Q: The target is deoxyribonucleoside 5-monophosphate phosphatase from Enterobacteriaceae.

Target sequence: MTWISTFTGRHFNYTAPSVDDVDIHDIAHHLSLINRFCGATHWPYSVAQHSIGASYLVPPEFAFEALMHDAHEAYVSDMMSPLKLLLPDYQRVENNVEVIVRLRYGLPLKTIYGHPRFCNTDF

Starting minibinder: MSDEEFAEVIAAEAKRIIKASGRSKSRDDVLAAAAIIYGGKLRGFSLRRRMRIFDKAADRLLDDDDDDDDQ

A: Every structure and change in binding described here is predicted, not measured.

Q: In round one, what does p.Met51Gln do to the strength of the complex?

A: It is predicted to strengthen it. Position 51, on the binder's third helix, rests against target His25 with either side chain. The contacts alone don't explain the gain, though a polar amide may suit the histidine better than a greasy methionine does. Gln51 enters the parent sequence, the best design so far.

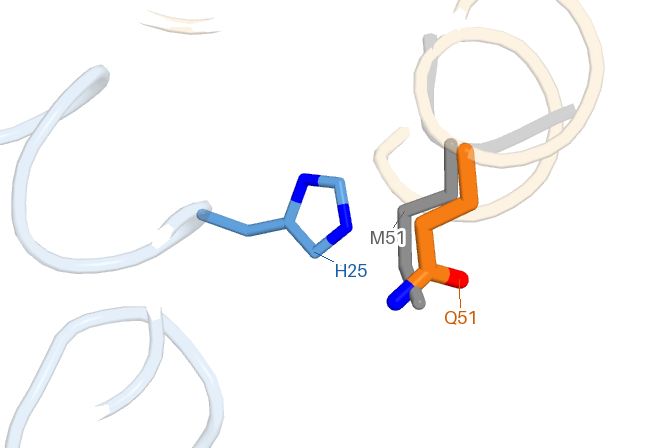
The p.Met51Gln swap beside target His25, with the old side chain gray, the new one orange and the target residue blue. Only one of the repeated predictions is pictured each time, with dashes for its possible hydrogen bonds; a bond that most other predictions lack is treated as absent in the text.

Q: Do p.Ile37Thr and p.Arg50Lys together make the binder stick better?

A: No, predicted binding is worse. On the binder's second helix, Thr37 still meets target Leu67, as isoleucine does. On the third, Arg50 lies against target Phe7 and hydrogen-bonds to His29, whereas lysine only grazes both. Losing arginine's flat guanidinium group is a plausible cause, but the swaps aren't separated. Neither is kept.

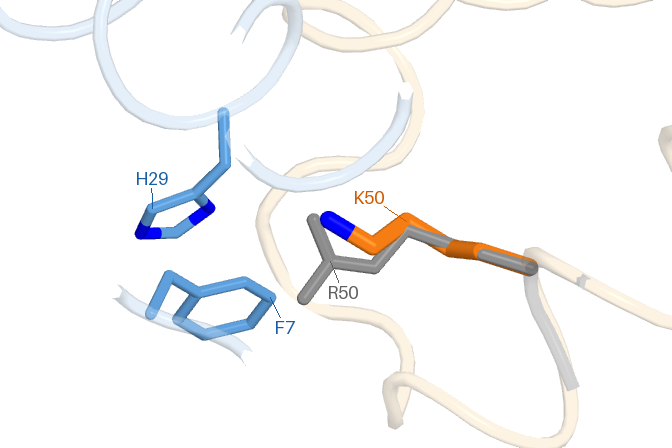
The p.Arg50Lys swap with target Phe7 and His29.

Q: Gain, loss or no change from p.Leu31Tyr?

A: A predicted loss. Binder Leu31, on the second helix, hardly reaches target Ile24. Tyrosine settles against Ile24 and His25 and hydrogen-bonds to the histidine. That looks like a richer interface, so the contacts don't account for the result. The parent sequence keeps leucine.

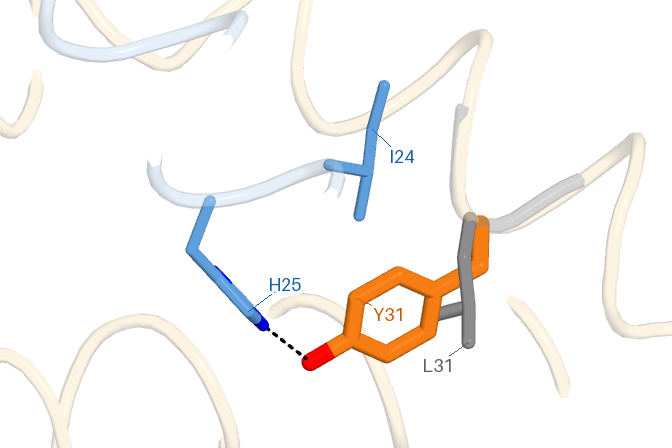
The p.Leu31Tyr swap with target Ile24 and His25.

Q: What do p.Ile17Val and p.Gln51Glu do to the complex?

A: They strengthen it in the prediction. Val17, on the binder's first helix, keeps isoleucine's contacts with target Ala63 and Phe64 despite being smaller, and Glu51 stays against target His25. Binder Arg16 also gains a hydrogen bond to the backbone of target Ser55. A carboxylate may complement the histidine, but neither swap can take the credit alone. Both are carried forward.

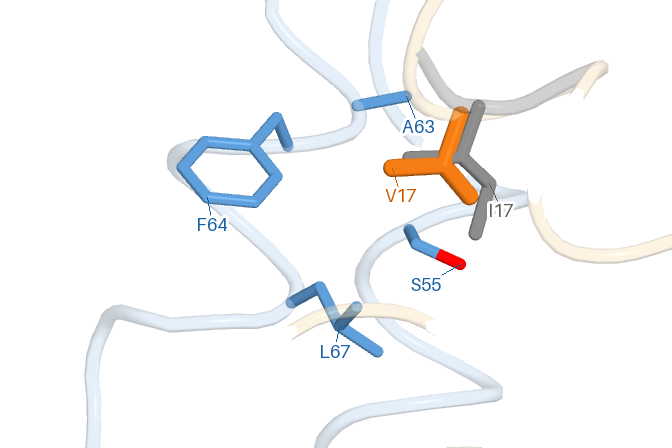
The p.Ile17Val swap with target Ser55, Ala63, Phe64 and Leu67.

Q: Does pairing p.Asp29Asn with p.Leu31Tyr improve binding?

A: No, computed binding is far worse. On the binder's second helix, Asp29 leans on target Phe64, which asparagine scarcely reaches. Tyr31 trades leucine's faint contact with target Ile24 for packing against His25. Binder Arg16 loses its bond to the target Ser55 backbone, and binder Leu47 leaves target Phe7. Tyr31 is already unfavorable alone, so the share due to Asn29 is unclear. Both are dropped.

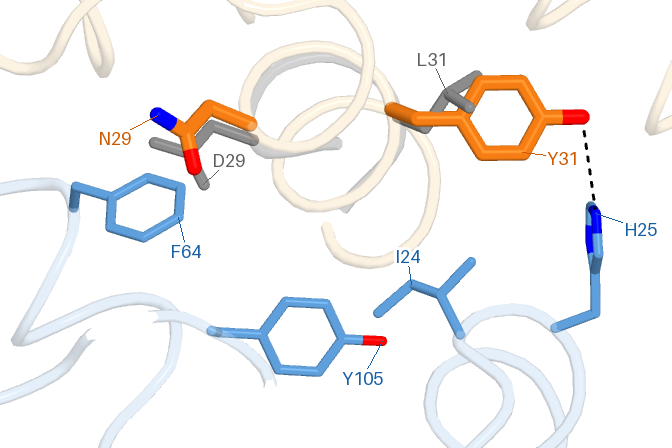
The p.Leu31Tyr and p.Asp29Asn swaps with target Ile24, His25, Phe64 and Tyr105.

Q: Gain, loss or no change from p.Asp64Gly?

A: Essentially no change is predicted. Binder position 64, far along the third helix, makes no lasting contact with the target as aspartate or glycine, which probably explains why removing the charge matters little. Asp64 stays.

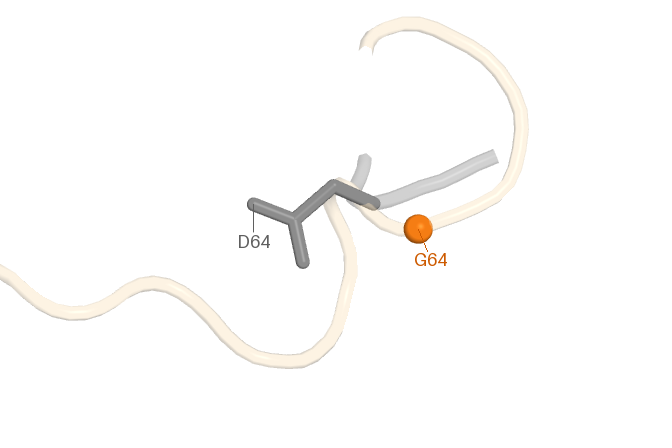
The p.Asp64Gly swap, with no target residue near enough to be drawn.

Q: How do p.Ala20Pro and p.Ala32Val affect the strength of the complex?

A: They are expected to weaken it. Binder position 20 still touches target Pro60, and position 32 still sits among target Ile24, Phe64, Met68 and Tyr105, but binder Ile18 loses contact with Phe64. Proline may strain the first helix, or branched valine may crowd a spot where alanine lets the second helix lie close. The parent sequence keeps both alanines.

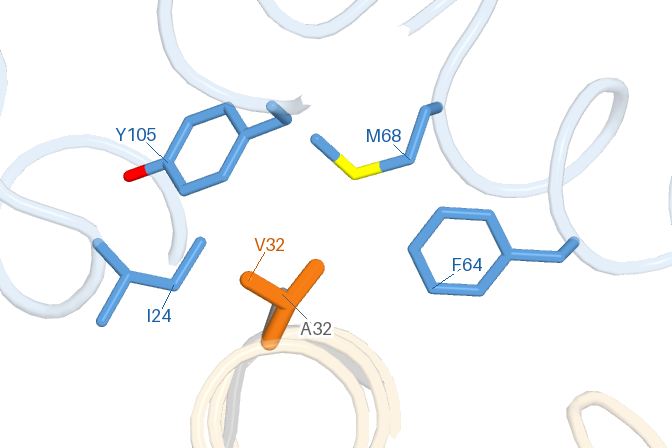
The p.Ala32Val swap with target Ile24, Phe64, Met68 and Tyr105.

Q: Does the binder hold on better with p.Arg23Glu and p.Ala33Phe?

A: No, the prediction is far worse. In the parent sequence, the loop residue Arg23 lies on target Phe64 and hydrogen-bonds to the Tyr105 backbone, while Ala33, on the second helix, just brushes target Phe64 and Leu67. The variant can't be placed reliably, so its contacts are unknown. Glutamate cannot donate arginine's hydrogen bond, and phenylalanine may be too bulky here. Neither is adopted.

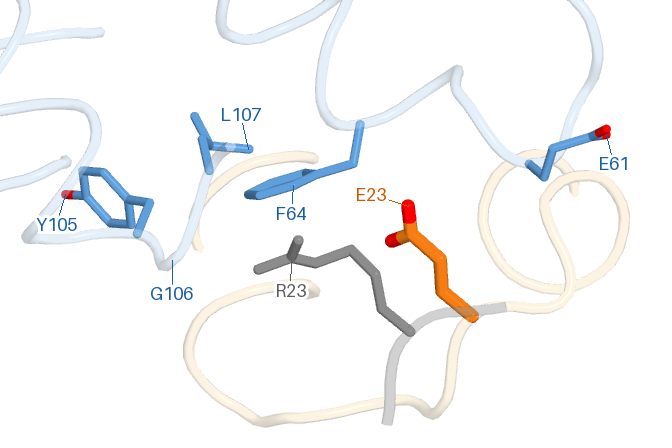
The p.Arg23Glu swap with target Glu61, Phe64, Tyr105, Gly106 and Leu107.

Q: Is p.Glu51Ala a gain, a loss or no change?

A: A computed loss. Binder Glu51 rests against target His25, while alanine is almost out of reach. As a lone swap, this suggests that a side chain extending to the histidine contributes to the interface, though it doesn't separate length from polarity. Glu51 remains.

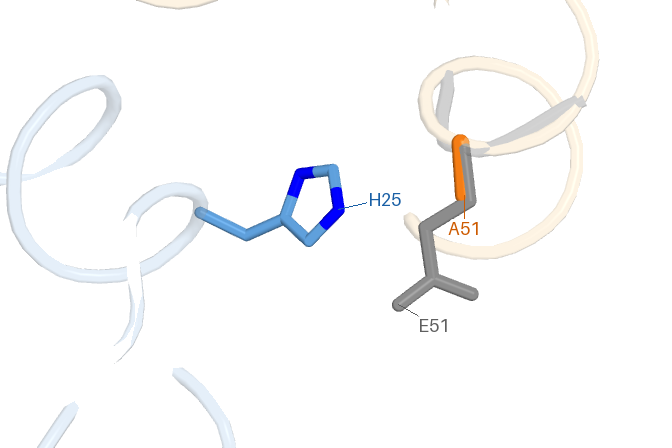
The p.Glu51Ala swap with target His25.

Q: What does p.Ile18Leu do to the complex?

A: Nothing notable in the prediction. Either isomer, on the binder's first helix, offers a hydrophobic surface to target Phe64. Elsewhere, binder Glu13 gains a hydrogen bond to target Tyr56 and binder Arg43 settles against target Ser32, while binder Arg16 loses its bond to the target Ser55 backbone. These shifts may offset one another. The parent sequence is unchanged.

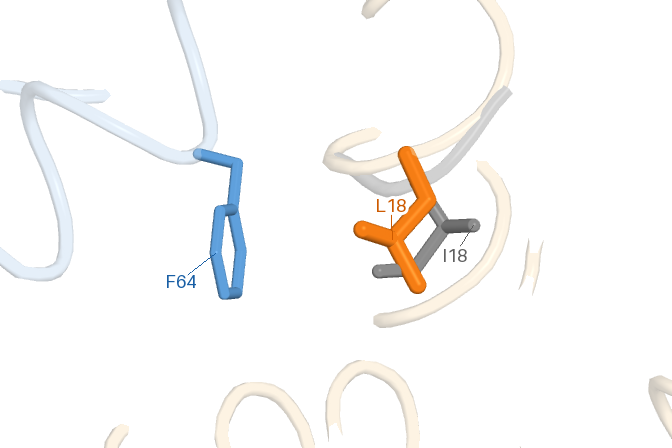
The p.Ile18Leu swap with target Phe64.

Q: With Val17 and Glu51 in place, does p.Leu31Tyr alone make the binder stick better?

A: No, modelled binding is again worse. Where leucine only skims target Ile24, tyrosine contacts Ile24 and His25 and hydrogen-bonds to the latter. Despite some added contacts elsewhere, binder Ala32 loses target Phe64 and binder Leu47 loses target Phe7. The large ring may make its own contacts at the expense of the overall fit. Binder Leu31 stays.

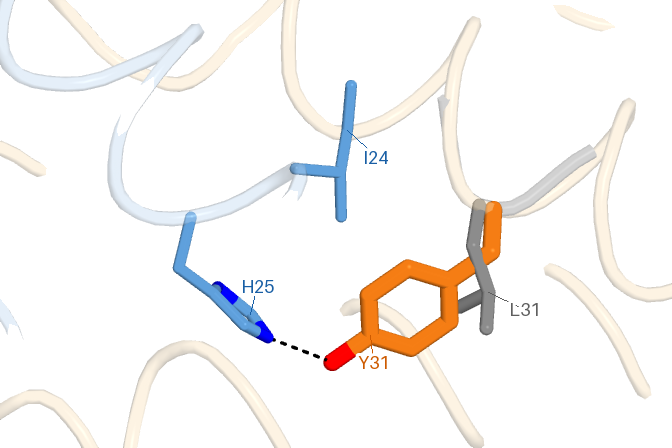
The p.Leu31Tyr swap beside target Ile24 and His25.

Q: Gain, loss or no change from p.Ala33Leu?

A: A large predicted loss. At binder position 33, leucine presses against target Phe64 and Leu67, which alanine merely brushes. Binder Glu13 gains a hydrogen bond to target Tyr56, but binder Arg16 loses its bonds to target Ser55 and Tyr56. Extra bulk here probably disturbs how the neighboring first helix sits, which would also fit the round containing Phe33. Alanine is retained.

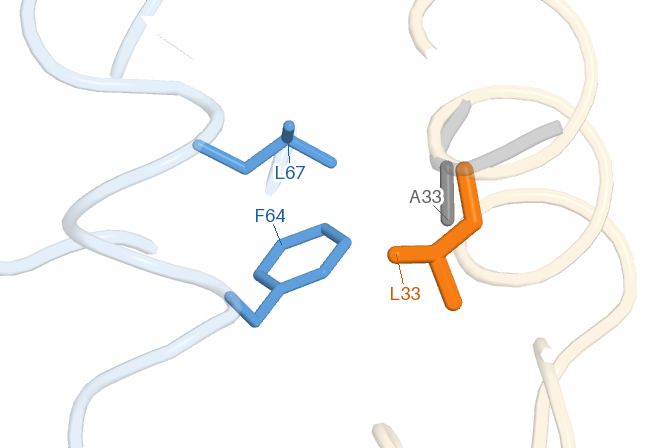
The p.Ala33Leu swap with target Phe64 and Leu67.

Q: What happens to the complex with p.Ala20His and p.Arg43Thr?

A: Its predicted strength stays about the same. Binder His20 touches target Pro60 just as alanine does. Arg43, in the binder's second loop, lies against target His29 and Leu33 and hydrogen-bonds to Ser32, whereas threonine only grazes Ser32. Either those loop contacts matter little or His20 compensates. Neither swap is carried forward.

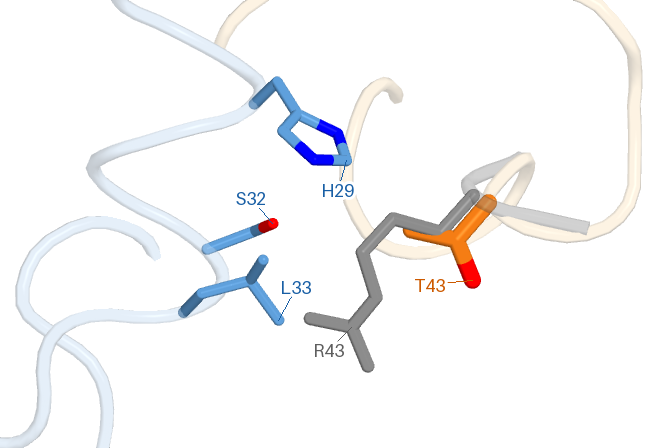
The p.Arg43Thr swap with target His29, Ser32 and Leu33.

Q: Do p.Arg23Leu and p.Ala33Glu improve binding?

A: No, it is predicted to be far worse. No dependable arrangement of the complex emerges, so any explanation rests on the parent sequence. Leucine's side chain cannot replace the hydrogen bond from binder Arg23 to the target Tyr105 backbone, and Glu33 would bring bulk and charge beside the hydrophobic target residues Phe64 and Leu67. Either could be responsible, and both are dropped.

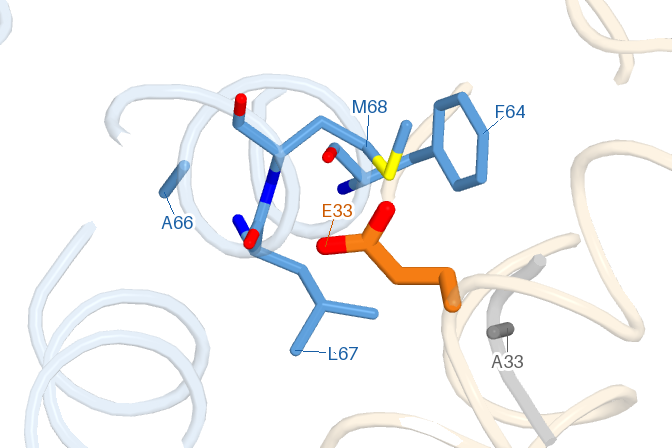
The p.Ala33Glu swap, laid onto the earlier design's pose, with target Phe64, Ala66, Leu67 and Met68.

Q: Gain, loss or no change from p.Arg16Pro with p.Glu51Leu?

A: A large computed loss. Binder Arg16 hydrogen-bonds to target Ser55 and Tyr56 and lies along the tyrosine. Proline keeps none of this and, lacking a backbone amide hydrogen, may distort the first helix. Binder Leu51 still meets target His25, though binder Leu47 no longer does. Proline is the likelier culprit, but this round doesn't isolate it. The parent sequence stands.

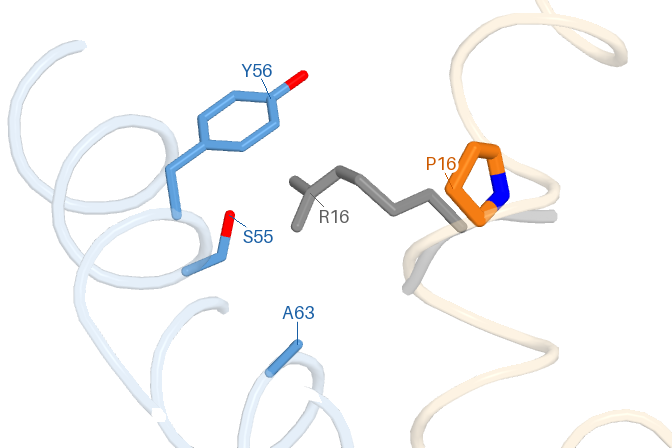
The p.Arg16Pro swap with target Ser55, Tyr56 and Ala63.

Q: What do p.Ile36Phe and p.Glu51Arg do to the strength of the complex?

A: They are predicted to weaken it greatly. Ile36, on the binder's second helix, contacts target Ile24 and Leu67. Phenylalanine leaves Ile24 and reaches target Ile27, Leu31, Ser51, Leu67, Met68 and Ala71. Binder Arg51 stays on target His25 and adds a salt bridge to target Asp23. The added contacts don't explain the loss; perhaps the ring is too large, or a positive charge suits the histidine poorly. Neither is kept.

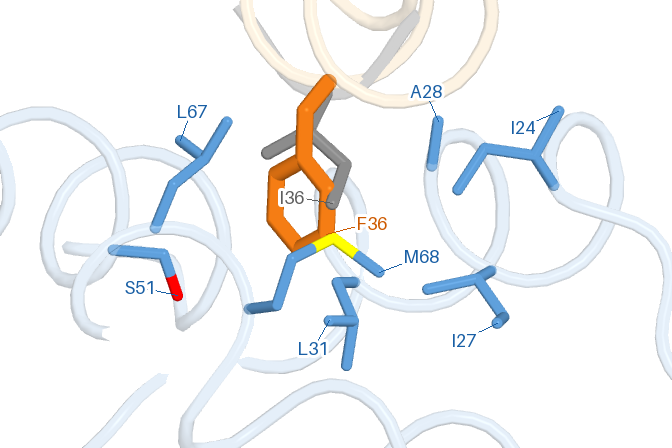
The p.Ile36Phe swap with target Ile24, Ile27, Ala28, Leu31, Ser51, Leu67 and Met68.

Q: Does the binder stick better with p.Phe6Tyr and p.Ile18Leu?

A: Yes, predicted binding improves. Position 6, early in the binder's first helix, has no stable target contact with either ring, and Leu18 keeps isoleucine's contact with target Phe64. Along that helix, Glu13 gains a hydrogen bond to target Tyr56, Val17 gains a backbone-to-backbone one with target Phe64, and Ala20 meets target Glu61. Binder Ala32 and Leu47 let go of target Met68 and Thr8, respectively. Since Leu18 alone changes little, Tyr6 or the combination seems to act indirectly, perhaps by reseating the helix. Both join the parent sequence.

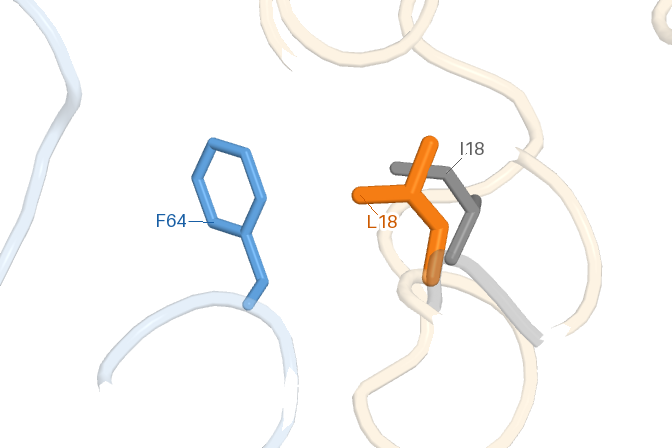
The p.Ile18Leu swap beside target Phe64.

Q: Gain, loss or no change from p.Leu18Met with p.Glu51Asp?

A: A large loss is predicted. Binder Met18 still contacts target Phe64, and the shorter Asp51 still touches target His25, even adding a hydrogen bond. However, binder Val17 loses its backbone bond to Phe64, and binder Ala20 and Ser21 come away from target Glu61. The first helix appears less well seated, though either swap could be the cause. Both are discarded.

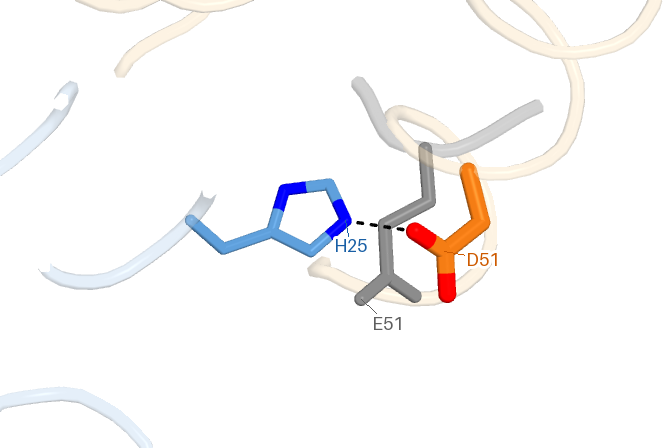
The p.Glu51Asp swap with target His25.

Q: What does p.Arg23Val do to the complex?

A: It weakens it greatly in the prediction. Binder Arg23 lies across target Phe64 and hydrogen-bonds to the backbone of Tyr105 and Gly106, while valine makes no lasting target contact. Binder Val17 also loses its backbone bond to Phe64. This lone swap suggests the loop needs arginine's reach and hydrogen-bond donors, consistent with the paired rounds that put glutamate or leucine there. Arg23 stays.

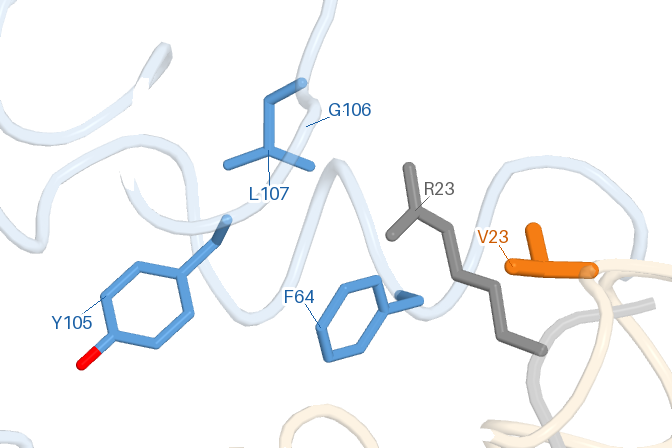
The p.Arg23Val swap with target Phe64, Tyr105, Gly106 and Leu107.

Q: Which design comes out best overall?

A: The one carrying p.Phe6Tyr, p.Ile17Val, p.Ile18Leu and, by way of glutamine, p.Met51Glu. It is predicted to bind far better than the starting design, and its interface is modelled with confidence.

Final sequence: MSDEEYAEVIAAEAKRVLKASGRSKSRDDVLAAAAIIYGGKLRGFSLRRRERIFDKAADRLLDDDDDDDDQ

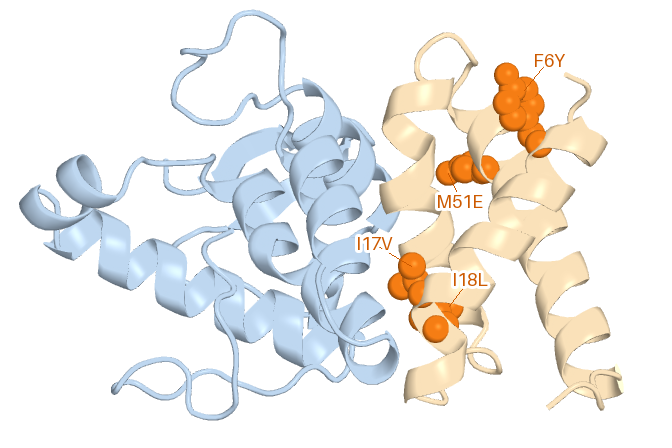
The whole final complex, with the target pale blue, the binder pale orange and side chains that differ from the start as orange spheres.

Q: What does this target want from a binder?

A: The predictions favor modestly sized hydrophobic side chains over target Ile24, Phe64 and Leu67: binder Val17, Leu18, Ile36 and Ile37, with small alanines at 32 and 33. Around that patch, they favor binder Arg23 reaching the backbone of target Tyr105 and Gly106. Binder Arg16 at target Ser55 and Tyr56, and binder Arg50 at target Phe7 and His29, also look worth keeping, though that evidence comes from paired swaps. Against target His25, binder position 51 does best with glutamine or glutamate. Away from the interface, binder Tyr6 is favored alongside Leu18.

The predictions disfavor bulk at binder position 33, tyrosine at 31, alanine at 51 and replacing Arg23. Less certainly, they disfavor proline in the first helix and larger residues at 32 or 36. Several variants add contacts and still fare worse, so a new contact seems worth having only if the rest of the binder keeps its fit.